# Fitting a minibinder to a Trypanosoma rhodanese domain-containing protein

A phenylalanine projects from a helix of the target, a rhodanese domain-containing protein from Trypanosoma, and two helices of a 69-residue minibinder gather around it. All structures and binding effects described here are computed estimates that would need testing by experiment.

Target sequence: MGQSTSYEELDRKRALNKFHMAALLKSKRSGKSENTFIVDVRDAFEVKRYGTIPFSVHIPSSEVRSAFRMSPTAFETKYKIRMPQASDKIVFFDQRHGRAATAVDVVEALGYRAATYFADGYNEWSKFTQGEQEEDL

Starting binder: MDDEAVRALIREYLEKMKKLGAPVGEYALEFAEFWGNARLILGEEEREEALRLQLEFALRKVEERRRRQ

Structure prediction before any mutation:
Amino acid sequence: MGQSTSYEELDRKRALNKFHMAALLKSKRSGKSENTFIVDVRDAFEVKRYGTIPFSVHIPSSEVRSAFRMSPTAFETKYKIRMPQASDKIVFFDQRHGRAATAVDVVEALGYRAATYFADGYNEWSKFTQGEQEEDL
Amino acid sequence: MDDEAVRALIREYLEKMKKLGAPVGEYALEFAEFWGNARLILGEEEREEALRLQLEFALRKVEERRRRQ
Repeated sequence: MGQSTSYEELDRKRALNKFHMAALLKSKRSGKSENTFIVDVRDAFEVKRYGTIPFSVHIPSSEVRSAFRMSPTAFETKYKIRMPQASDKIVFFDQRHGRAATAVDVVEALGYRAATYFADGYNEWSKFTQGEQEEDL
Repeated sequence: MDDEAVRALIREYLEKMKKLGAPVGEYALEFAEFWGNARLILGEEEREEALRLQLEFALRKVEERRRRQ
């Protein structure tokens, strides 16, 4: 896997696009991929205004470091899902991609080995799938 | 689909793109990274579906760009 970053600023390693995300969501709708967590790192305002991607848990970017250092019990109490183990797969997403890419670096430093981010972000996702949550815009 | 079949499929698309004048080295890197990420996050059936969508999208973009030049 490449370690170099280029003038595009994106780390192509662990950067997912809309086709990866669409396939993951199809898998989750069939009851599979239980060990893959989708994490929305946007602000609460953004989630309220725009909605979120199905199957995601909301952990604002400012909370990511503390959330993934919690005890499993504290994490589950606060976020209402089990805490991901270090071997679990995690997909972070943002409105675009900056906060999500940072979140990957944060949890990688905490020992998570399969953290990725959705580089297209919620903006592209909403255009690509045209969810019904955007009717009030 | 095994690894050999994946490489053959990617090669097939790269050849089509090369004939259209695309910078195949850059696309080869992109497809390798795409597949690596797919293997990391998706099951076998899902990663194959994602790969086919990515390859068709890339080819269509190359075809569109050629028509504009």

That phenylalanine is target Phe19. The binder meets it with Phe34 from helix 2 and Leu53, Gln54 and Phe57 from helix 3. Binder Asn37 hydrogen-bonds to the backbone of a target loop, while Glu49 forms a salt bridge with target Lys26. Between the two helices, binder Ile41 reaches the target's strands and Leu42 rests against its helix.

Every substitution is made in the binder. Each step is compared with the current lead, initially the starting design, and is carried forward only if predicted to be better.

## Step 1: Glu33Gln/Glu46Met

Binding with Glu33Gln/Glu46Met is predicted to hold. Gln33 gives up the contact with target Arg12, and position 46 moves from target Ser27 to Leu24, a suitable nonpolar partner for methionine. Hydrogen bonds to the target backbone are lost at binder Asn37 and gained at Ala38, so the changes may offset one another. The starting design remains the lead.

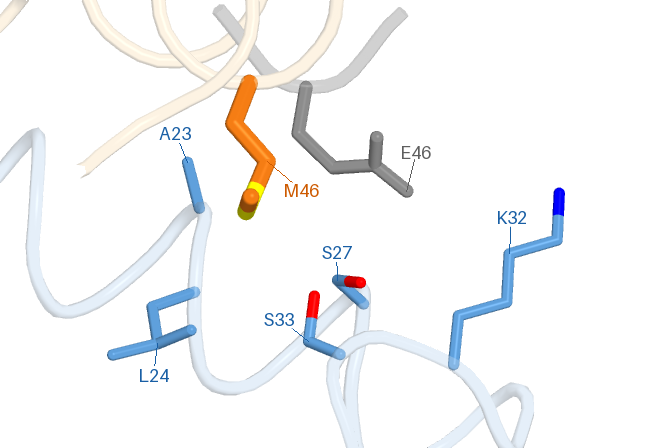
Glu46Met near target Leu24 and Ser27, with the old side chain gray, the new one orange and target residues blue. Dashes in these pictures mark polar contacts in a single prediction; only those that persist from model to model count as bonds in the text.

## Step 2: Leu29Met/Phe34Tyr/Leu53Phe

For the Leu29Met/Phe34Tyr/Leu53Phe variant, predicted binding persists about unchanged. Neither residue at position 29 holds a contact with the target. The larger Phe53 extends from target Phe19 to Ala22 and Ala23, but Tyr34 loses Phe19 and the backbone hydrogen bond to target His20. Coverage seems to be redistributed without net benefit, and the variant is set aside.

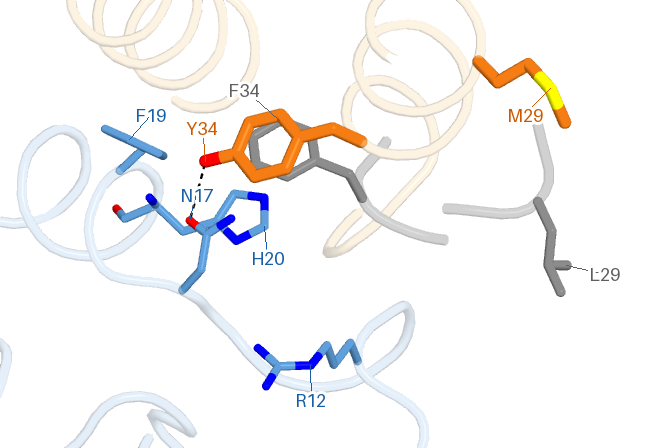
Phe34Tyr and Leu29Met, with target Asn17, Phe19 and His20.

## Step 3: Asn37Thr/Ile41Trp/Leu53His

The Asn37Thr/Ile41Trp/Leu53His mutant is predicted to be roughly affinity-neutral. Thr37 replaces the asparagine's hydrogen bonds with a bond to the backbone of target Lys13. Trp41 spreads onto target Ala114, Ala115 and Thr116 and bonds to the Arg14 backbone, while His53 stays against target Phe19. There is evidently room for a large ring at position 41, but the lead is unchanged.

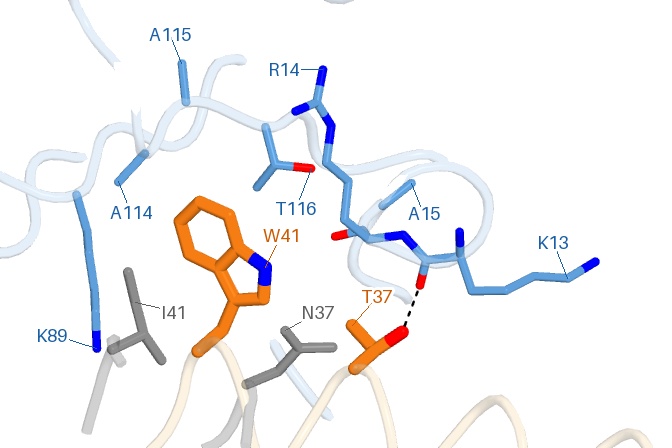
Ile41Trp and Asn37Thr, with target Lys13, Arg14, Ala114 and Thr116.

## Step 4: Ile41Met/Ala50Trp/Leu53Phe

Once Ile41Met/Ala50Trp/Leu53Phe is in the sequence, expected affinity is far lower. The binder can no longer be placed reliably, so its new contacts are unknown. Ala50 sits just short of target Phe19, His20 and Ala23, where tryptophan could crowd the helices apart. Phe53 was tolerated in step 2, but no single substitution can be blamed, and none is kept.

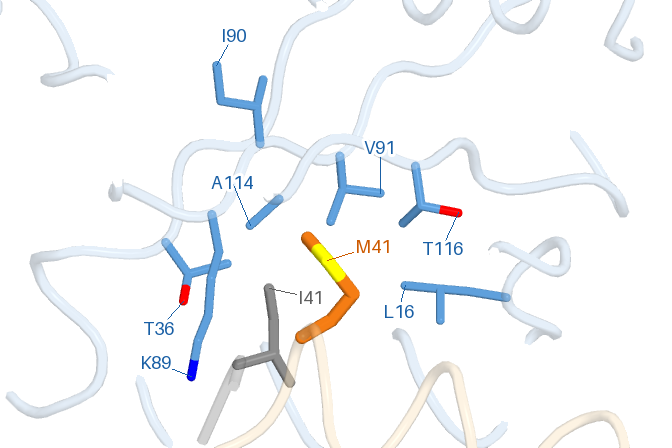
Ile41Met, with target Leu16, Thr36, Lys89 and Val91.

## Step 5: Glu33Pro/Asn37Tyr/Ala38Tyr

The model suggests that Glu33Pro/Asn37Tyr/Ala38Tyr has little effect on recognition of the target. The binder shifts: Pro33 leaves target Arg12, and Tyr37 lies against target Arg14 without the former hydrogen bonds. Tyr38 covers target Arg14, Leu16 and His20, where alanine only grazed His20. The added aromatic surface may compensate for the lost bonds. The lead stays the same.

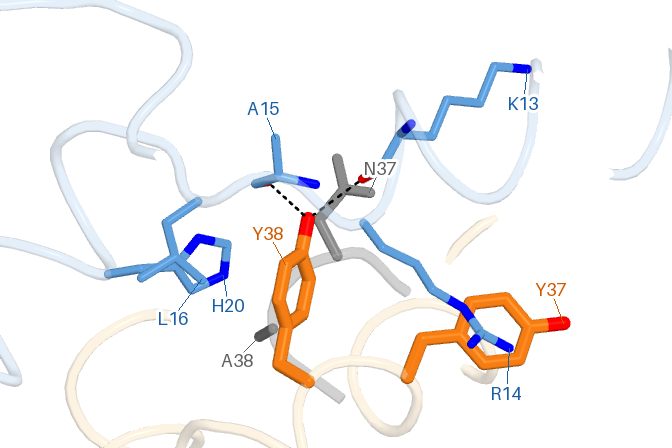
Asn37Tyr and Ala38Tyr near target Arg14, Leu16 and His20, with the old binder laid onto the new pose.

## Step 6: Leu42Lys/Leu53His

Under Leu42Lys/Leu53His, the interface is predicted to become much weaker. No dependable binding arrangement emerges. Leu42 had nestled against target His20, Ala23 and Leu24, a largely nonpolar patch where burying a charge would be costly. Since His53 was tolerated in step 3, lysine is the likelier cause, although it is not tested alone. Both are discarded.

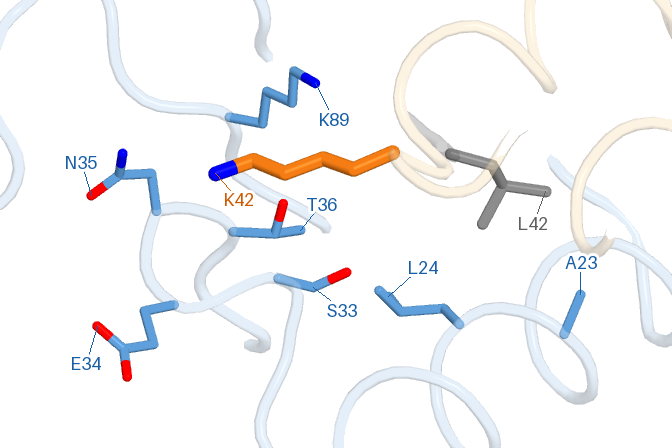
Leu42Lys near target Ala23 and Leu24, with the variant laid onto the earlier design's pose.

## Step 7: Leu40Ile/Ile41Val

Binding with Leu40Ile/Ile41Val is expected to stay level. Ile40 adds target Ala114 to its contact with Thr116. The shorter Val41 exchanges target Thr36 for Thr116 and retains Leu16, Lys89 and Val91. These conservative substitutions appear to preserve nonpolar coverage of the strands, and they do not displace the lead.

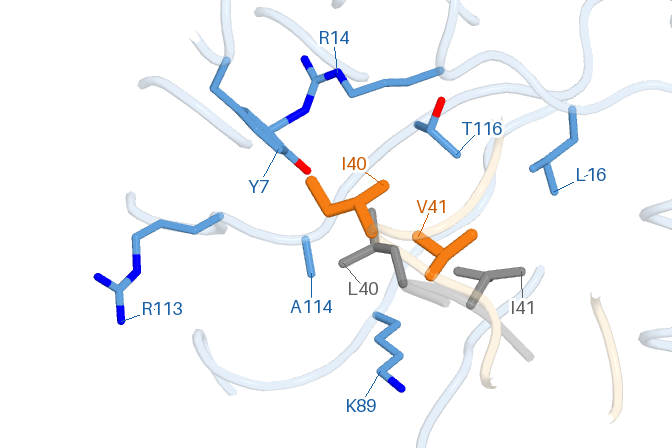
Ile41Val and Leu40Ile, with target Leu16, Lys89, Ala114 and Thr116.

## Step 8: Leu42Ile/Glu46Asp

For the Leu42Ile/Glu46Asp variant, predicted binding deteriorates sharply. Ile42 keeps target His20 and Ala23 but loses Leu24, while Asp46 still meets target Ser27. Binder Ile41 also slips off target Thr36. Isoleucine branches closer to the backbone than leucine and may fit this patch less well, though the shortened acid could also contribute. The pair is dropped.

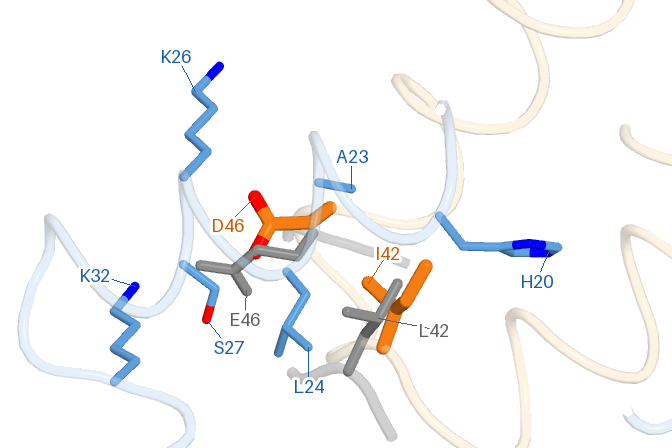
Leu42Ile and Glu46Asp, with target His20, Ala23, Leu24 and Ser27.

## Step 9: Leu53Met

The Leu53Met mutant is classed as affinity-enhancing in the prediction. Both side chains lie against target Phe19, so the contacts alone do not explain the gain. Methionine is flexible and its sulfur interacts well with aromatic rings, which may allow a closer fit. This variant becomes the current lead.

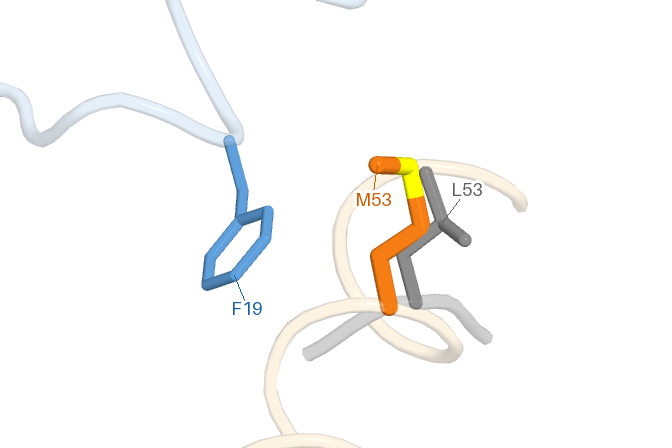
Leu53Met beside target Phe19.

## Step 10: Glu33Arg/Asn37Gln/Glu49Gln

With Glu33Arg/Asn37Gln/Glu49Gln in the sequence, computed affinity falls steeply. Arg33 leaves target Arg12 and only brushes Lys13, and the longer Gln37 loses the hydrogen bonds to the target's Arg14 and Ala15 backbone. Neutral Gln49 cannot keep the salt bridge to target Lys26. Removing acids opposite basic residues plausibly adds to the loss of those bonds. The Leu53Met design remains the lead.

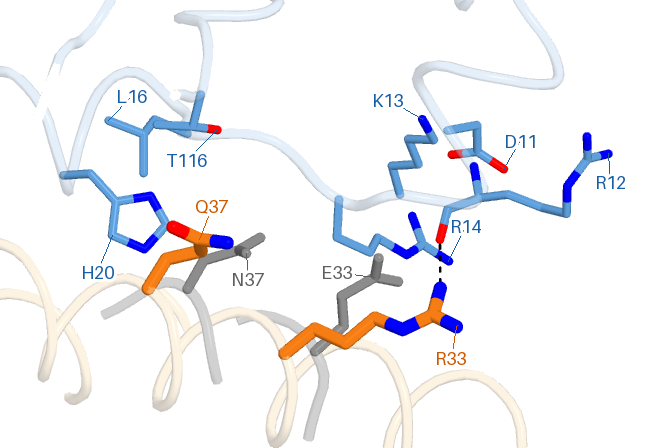
Asn37Gln and Glu33Arg, with target Arg12, Lys13 and Arg14.

## Step 11: Asn37Thr/Ile41Leu

The model suggests that Asn37Thr/Ile41Leu greatly hinders recognition of the target. Thr37 bonds to the backbone of target Arg14 but not Ala15. Leu41 gains target Thr116 while losing Thr36 and Val91, and binder Leu40 leaves Thr116. Threonine was tolerated alongside Trp41 in step 3, so its effect may depend on its neighbors. Neither substitution is retained.

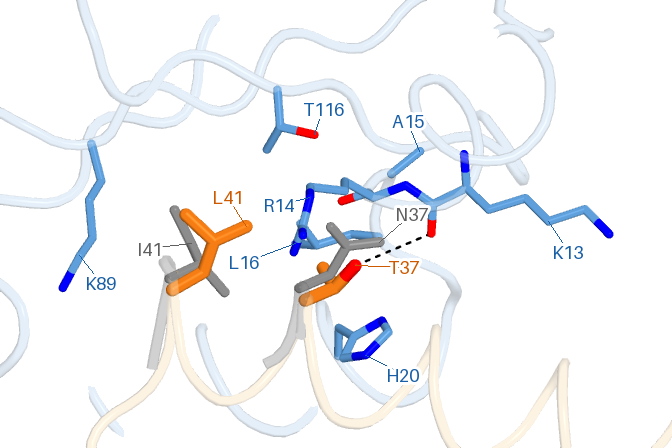
Ile41Leu and Asn37Thr, with target Arg14, Ala15, Leu16 and Thr116.

## Step 12: Phe57Tyr

Under Phe57Tyr, the modelled interface becomes neither appreciably stronger nor weaker. Both rings contact target Lys18 and Phe19, and the added hydroxyl finds no hydrogen-bond partner on the target. The shared aromatic ring presumably does the work, and the lead keeps Phe57.

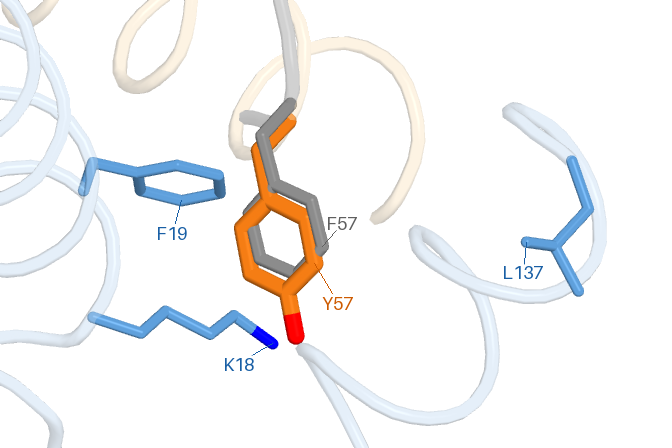
Phe57Tyr beside target Lys18 and Phe19.

## Step 13: Glu33Gln/Glu46Asn/Ala50Lys

Binding with Glu33Gln/Glu46Asn/Ala50Lys is predicted to worsen greatly. The binder moves, bringing Gln33 into a backbone hydrogen bond with target His20. Asn46 loses the hydrogen bond to target Ser27, Lys50 finds no lasting partner, and binder Ile41 leaves target Thr36 and Lys89. As in step 4, a large residue at position 50 may be hard to accommodate, but its effect is not isolated. The variant is set aside.

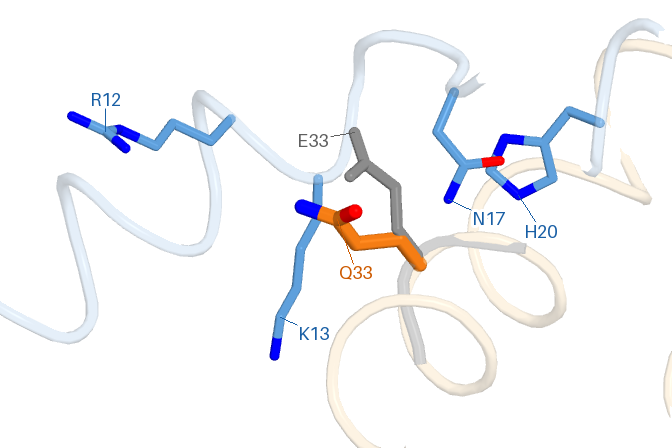
Glu33Gln with target Arg12 and His20, the old binder being laid onto the new pose.

## Step 14: Asn37Ser/Ile41Thr

For the Asn37Ser/Ile41Thr variant, binding probably deteriorates severely, according to the calculation. Ser37 keeps the hydrogen bond to the backbone of target Ala15 but loses that to Arg14. Thr41 retains only target Leu16, giving up Thr36, Lys89 and Val91. Shrinking both side chains likely leaves this edge of the interface poorly filled. The lead is unchanged.

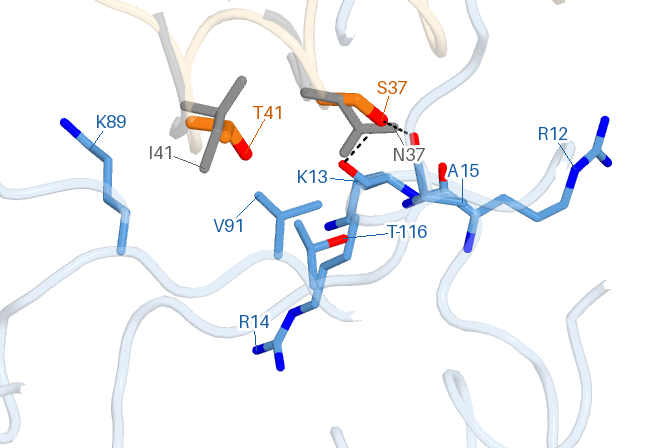
Asn37Ser and Ile41Thr, with target Arg14, Ala15, Lys89 and Val91.

## Step 15: Phe34Leu/Glu49Asp/Phe57Tyr

The Phe34Leu/Glu49Asp/Phe57Tyr mutant is predicted to be affinity-enhancing. Leu34 releases target Asn17 but keeps Phe19, His20 and the backbone hydrogen bond to His20. Asp49 preserves the salt bridge with target Lys26. Tyr57 leaves target Lys18 and now spans Phe19, Phe128 and Glu132, while binder Ala38 gains contacts along the target loop.

Phe57Tyr alone was neutral, so the gain seems to require at least one of its companions, perhaps through a slight reseating of the helices. All three substitutions join Met53 in the current lead.

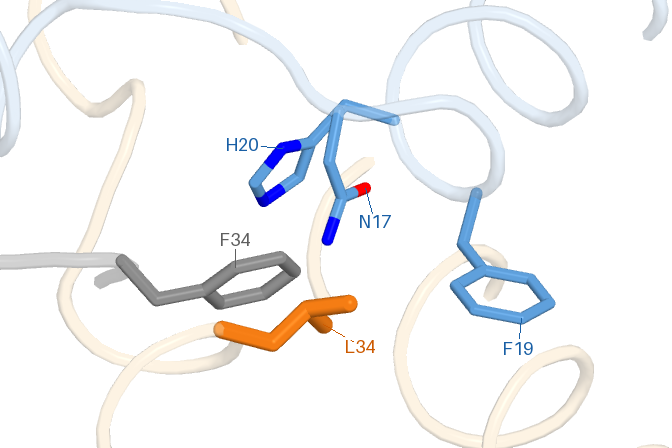
Phe34Leu beside target Asn17, Phe19 and His20.

## Step 16: Ala38Gly/Leu40Gly

Once Ala38Gly/Leu40Gly is in the sequence, expected affinity is higher. Gly38 loses the backbone hydrogen bond to target Lys13 and only skims Leu16 and His20. Gly40 gives up leucine's close contacts with target Arg14 and Ala114. Meanwhile, binder Asn37 settles against target Arg14 and recovers its bond to the Ala15 backbone.

Glycine permits backbone angles that other residues resist, so the end of helix 2 and the following loop may adjust more easily. The pair is carried forward, with neither substitution credited alone.

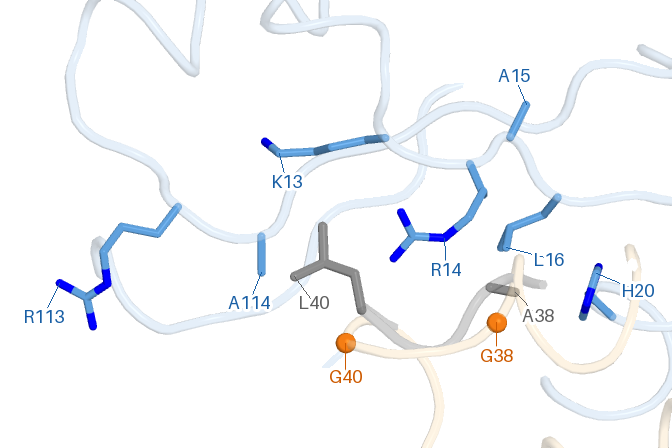
Ala38Gly and Leu40Gly, with target Lys13, Arg14, His20 and Ala114.

## Step 17: Arg39Gln

The model suggests that Arg39Gln makes little difference to recognition of the target. Arg39, in the binder loop, only grazes target Arg14, and glutamine makes no persistent contact. Separating like charges might be expected to help, but the position is probably too peripheral. The lead keeps Arg39.

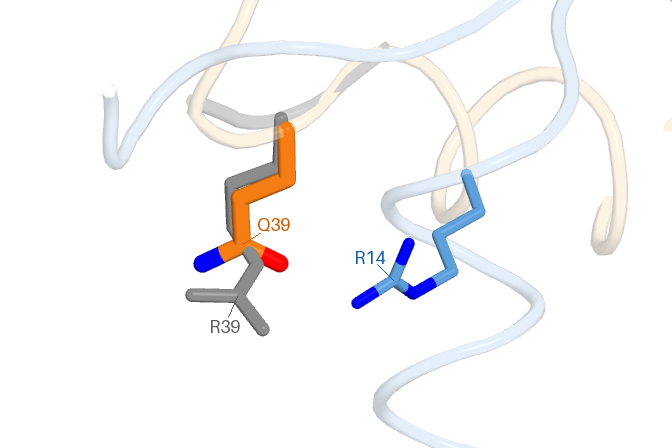
Arg39Gln near target Arg14.

## Step 18: Ile41Lys

Under Ile41Lys, the interface is predicted to remain about as strong. In the current lead, Ile41 rests against target Ala114 and Thr116. Lysine keeps both contacts and adds a hydrogen bond to the backbone of target Ala115. The cost of stripping water from its charged tip may cancel that benefit, and Ile41 is retained.

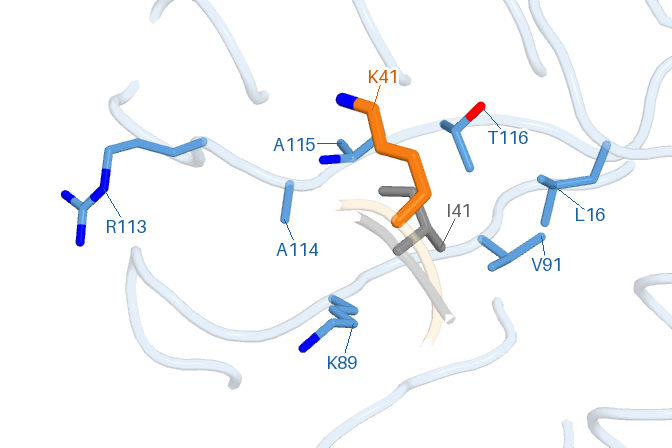
Ile41Lys, with target Ala114, Ala115 and Thr116.

## Step 19: Leu34Phe

Binding with Leu34Phe is predicted to worsen. The restored ring regains target Asn17, but the backbone hydrogen bond to target His20 disappears. Binder Asn37 also loses its contact with target Arg14 and its bond to Ala15. This single reversion shows that leucine is favored in the present background, perhaps because it lets helix 2 sit closer. The lead keeps Leu34.

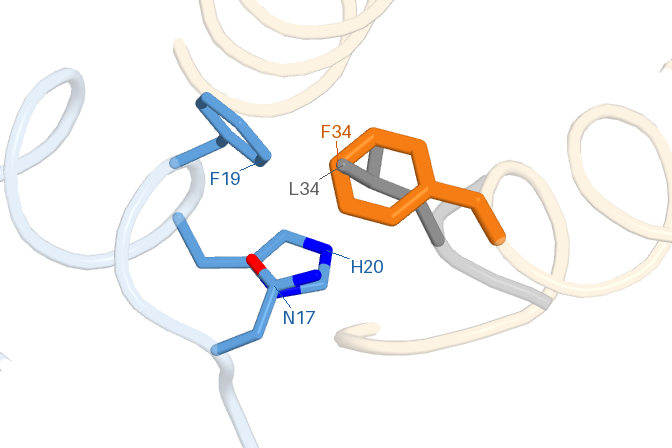
Leu34Phe beside target Asn17, Phe19 and His20.

## The resulting design

The best design overall comes from step 16 and carries Phe34Leu/Ala38Gly/Leu40Gly/Glu49Asp/Leu53Met/Phe57Tyr. It is predicted to bind far better than the starting design, with a confidently modelled interface.

Final binder: MDDEAVRALIREYLEKMKKLGAPVGEYALEFAELWGNGRGILGEEEREDALRMQLEYALRKVEERRRRQ

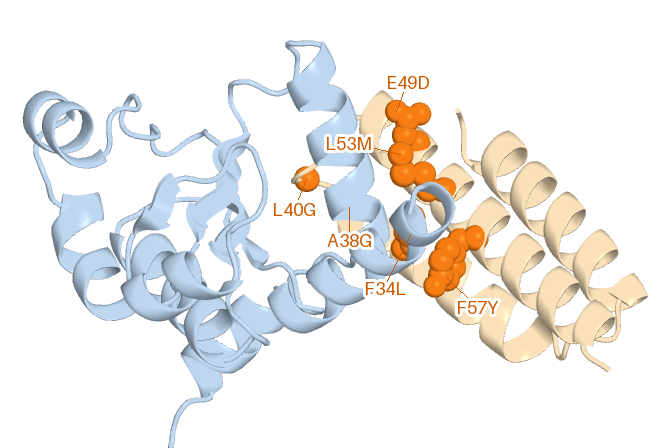
The final complex, with the target pale blue, the binder pale orange and side chains that differ from the start as orange spheres.

## What the target wants from a binder

The predictions favor a close nonpolar fit around target Phe19 and its helix. Binder Leu34, Ala50, Gln54 and Tyr57 surround the ring, with Tyr57 also reaching target Phe128. Met53 now lies against target Ala22 and Ala23, and Leu42 against His20 and Leu24. Leucine at 34 and methionine at 53 have the clearest support, since each is tested alone. Position 57 accepts either phenylalanine or tyrosine.

Polar contacts border this center. Binder Asn37 bonds to the target loop backbone, and Glu46 to target Ser27 and Ser33. Binder Glu45, Asp49 and Arg60 form salt bridges with target Lys32, Lys26 and Glu132, respectively. Glycines at binder positions 38 and 40 are favored as a pair, while position 41 tolerates several side chains, depending on its neighbors.

The predictions argue against enlarging binder Ala50, replacing Leu42, shortening Glu46, removing the charge at 49, or changing Asn37 while putting leucine or threonine at 41. These warnings all come from combined substitutions, so the share of each remains uncertain.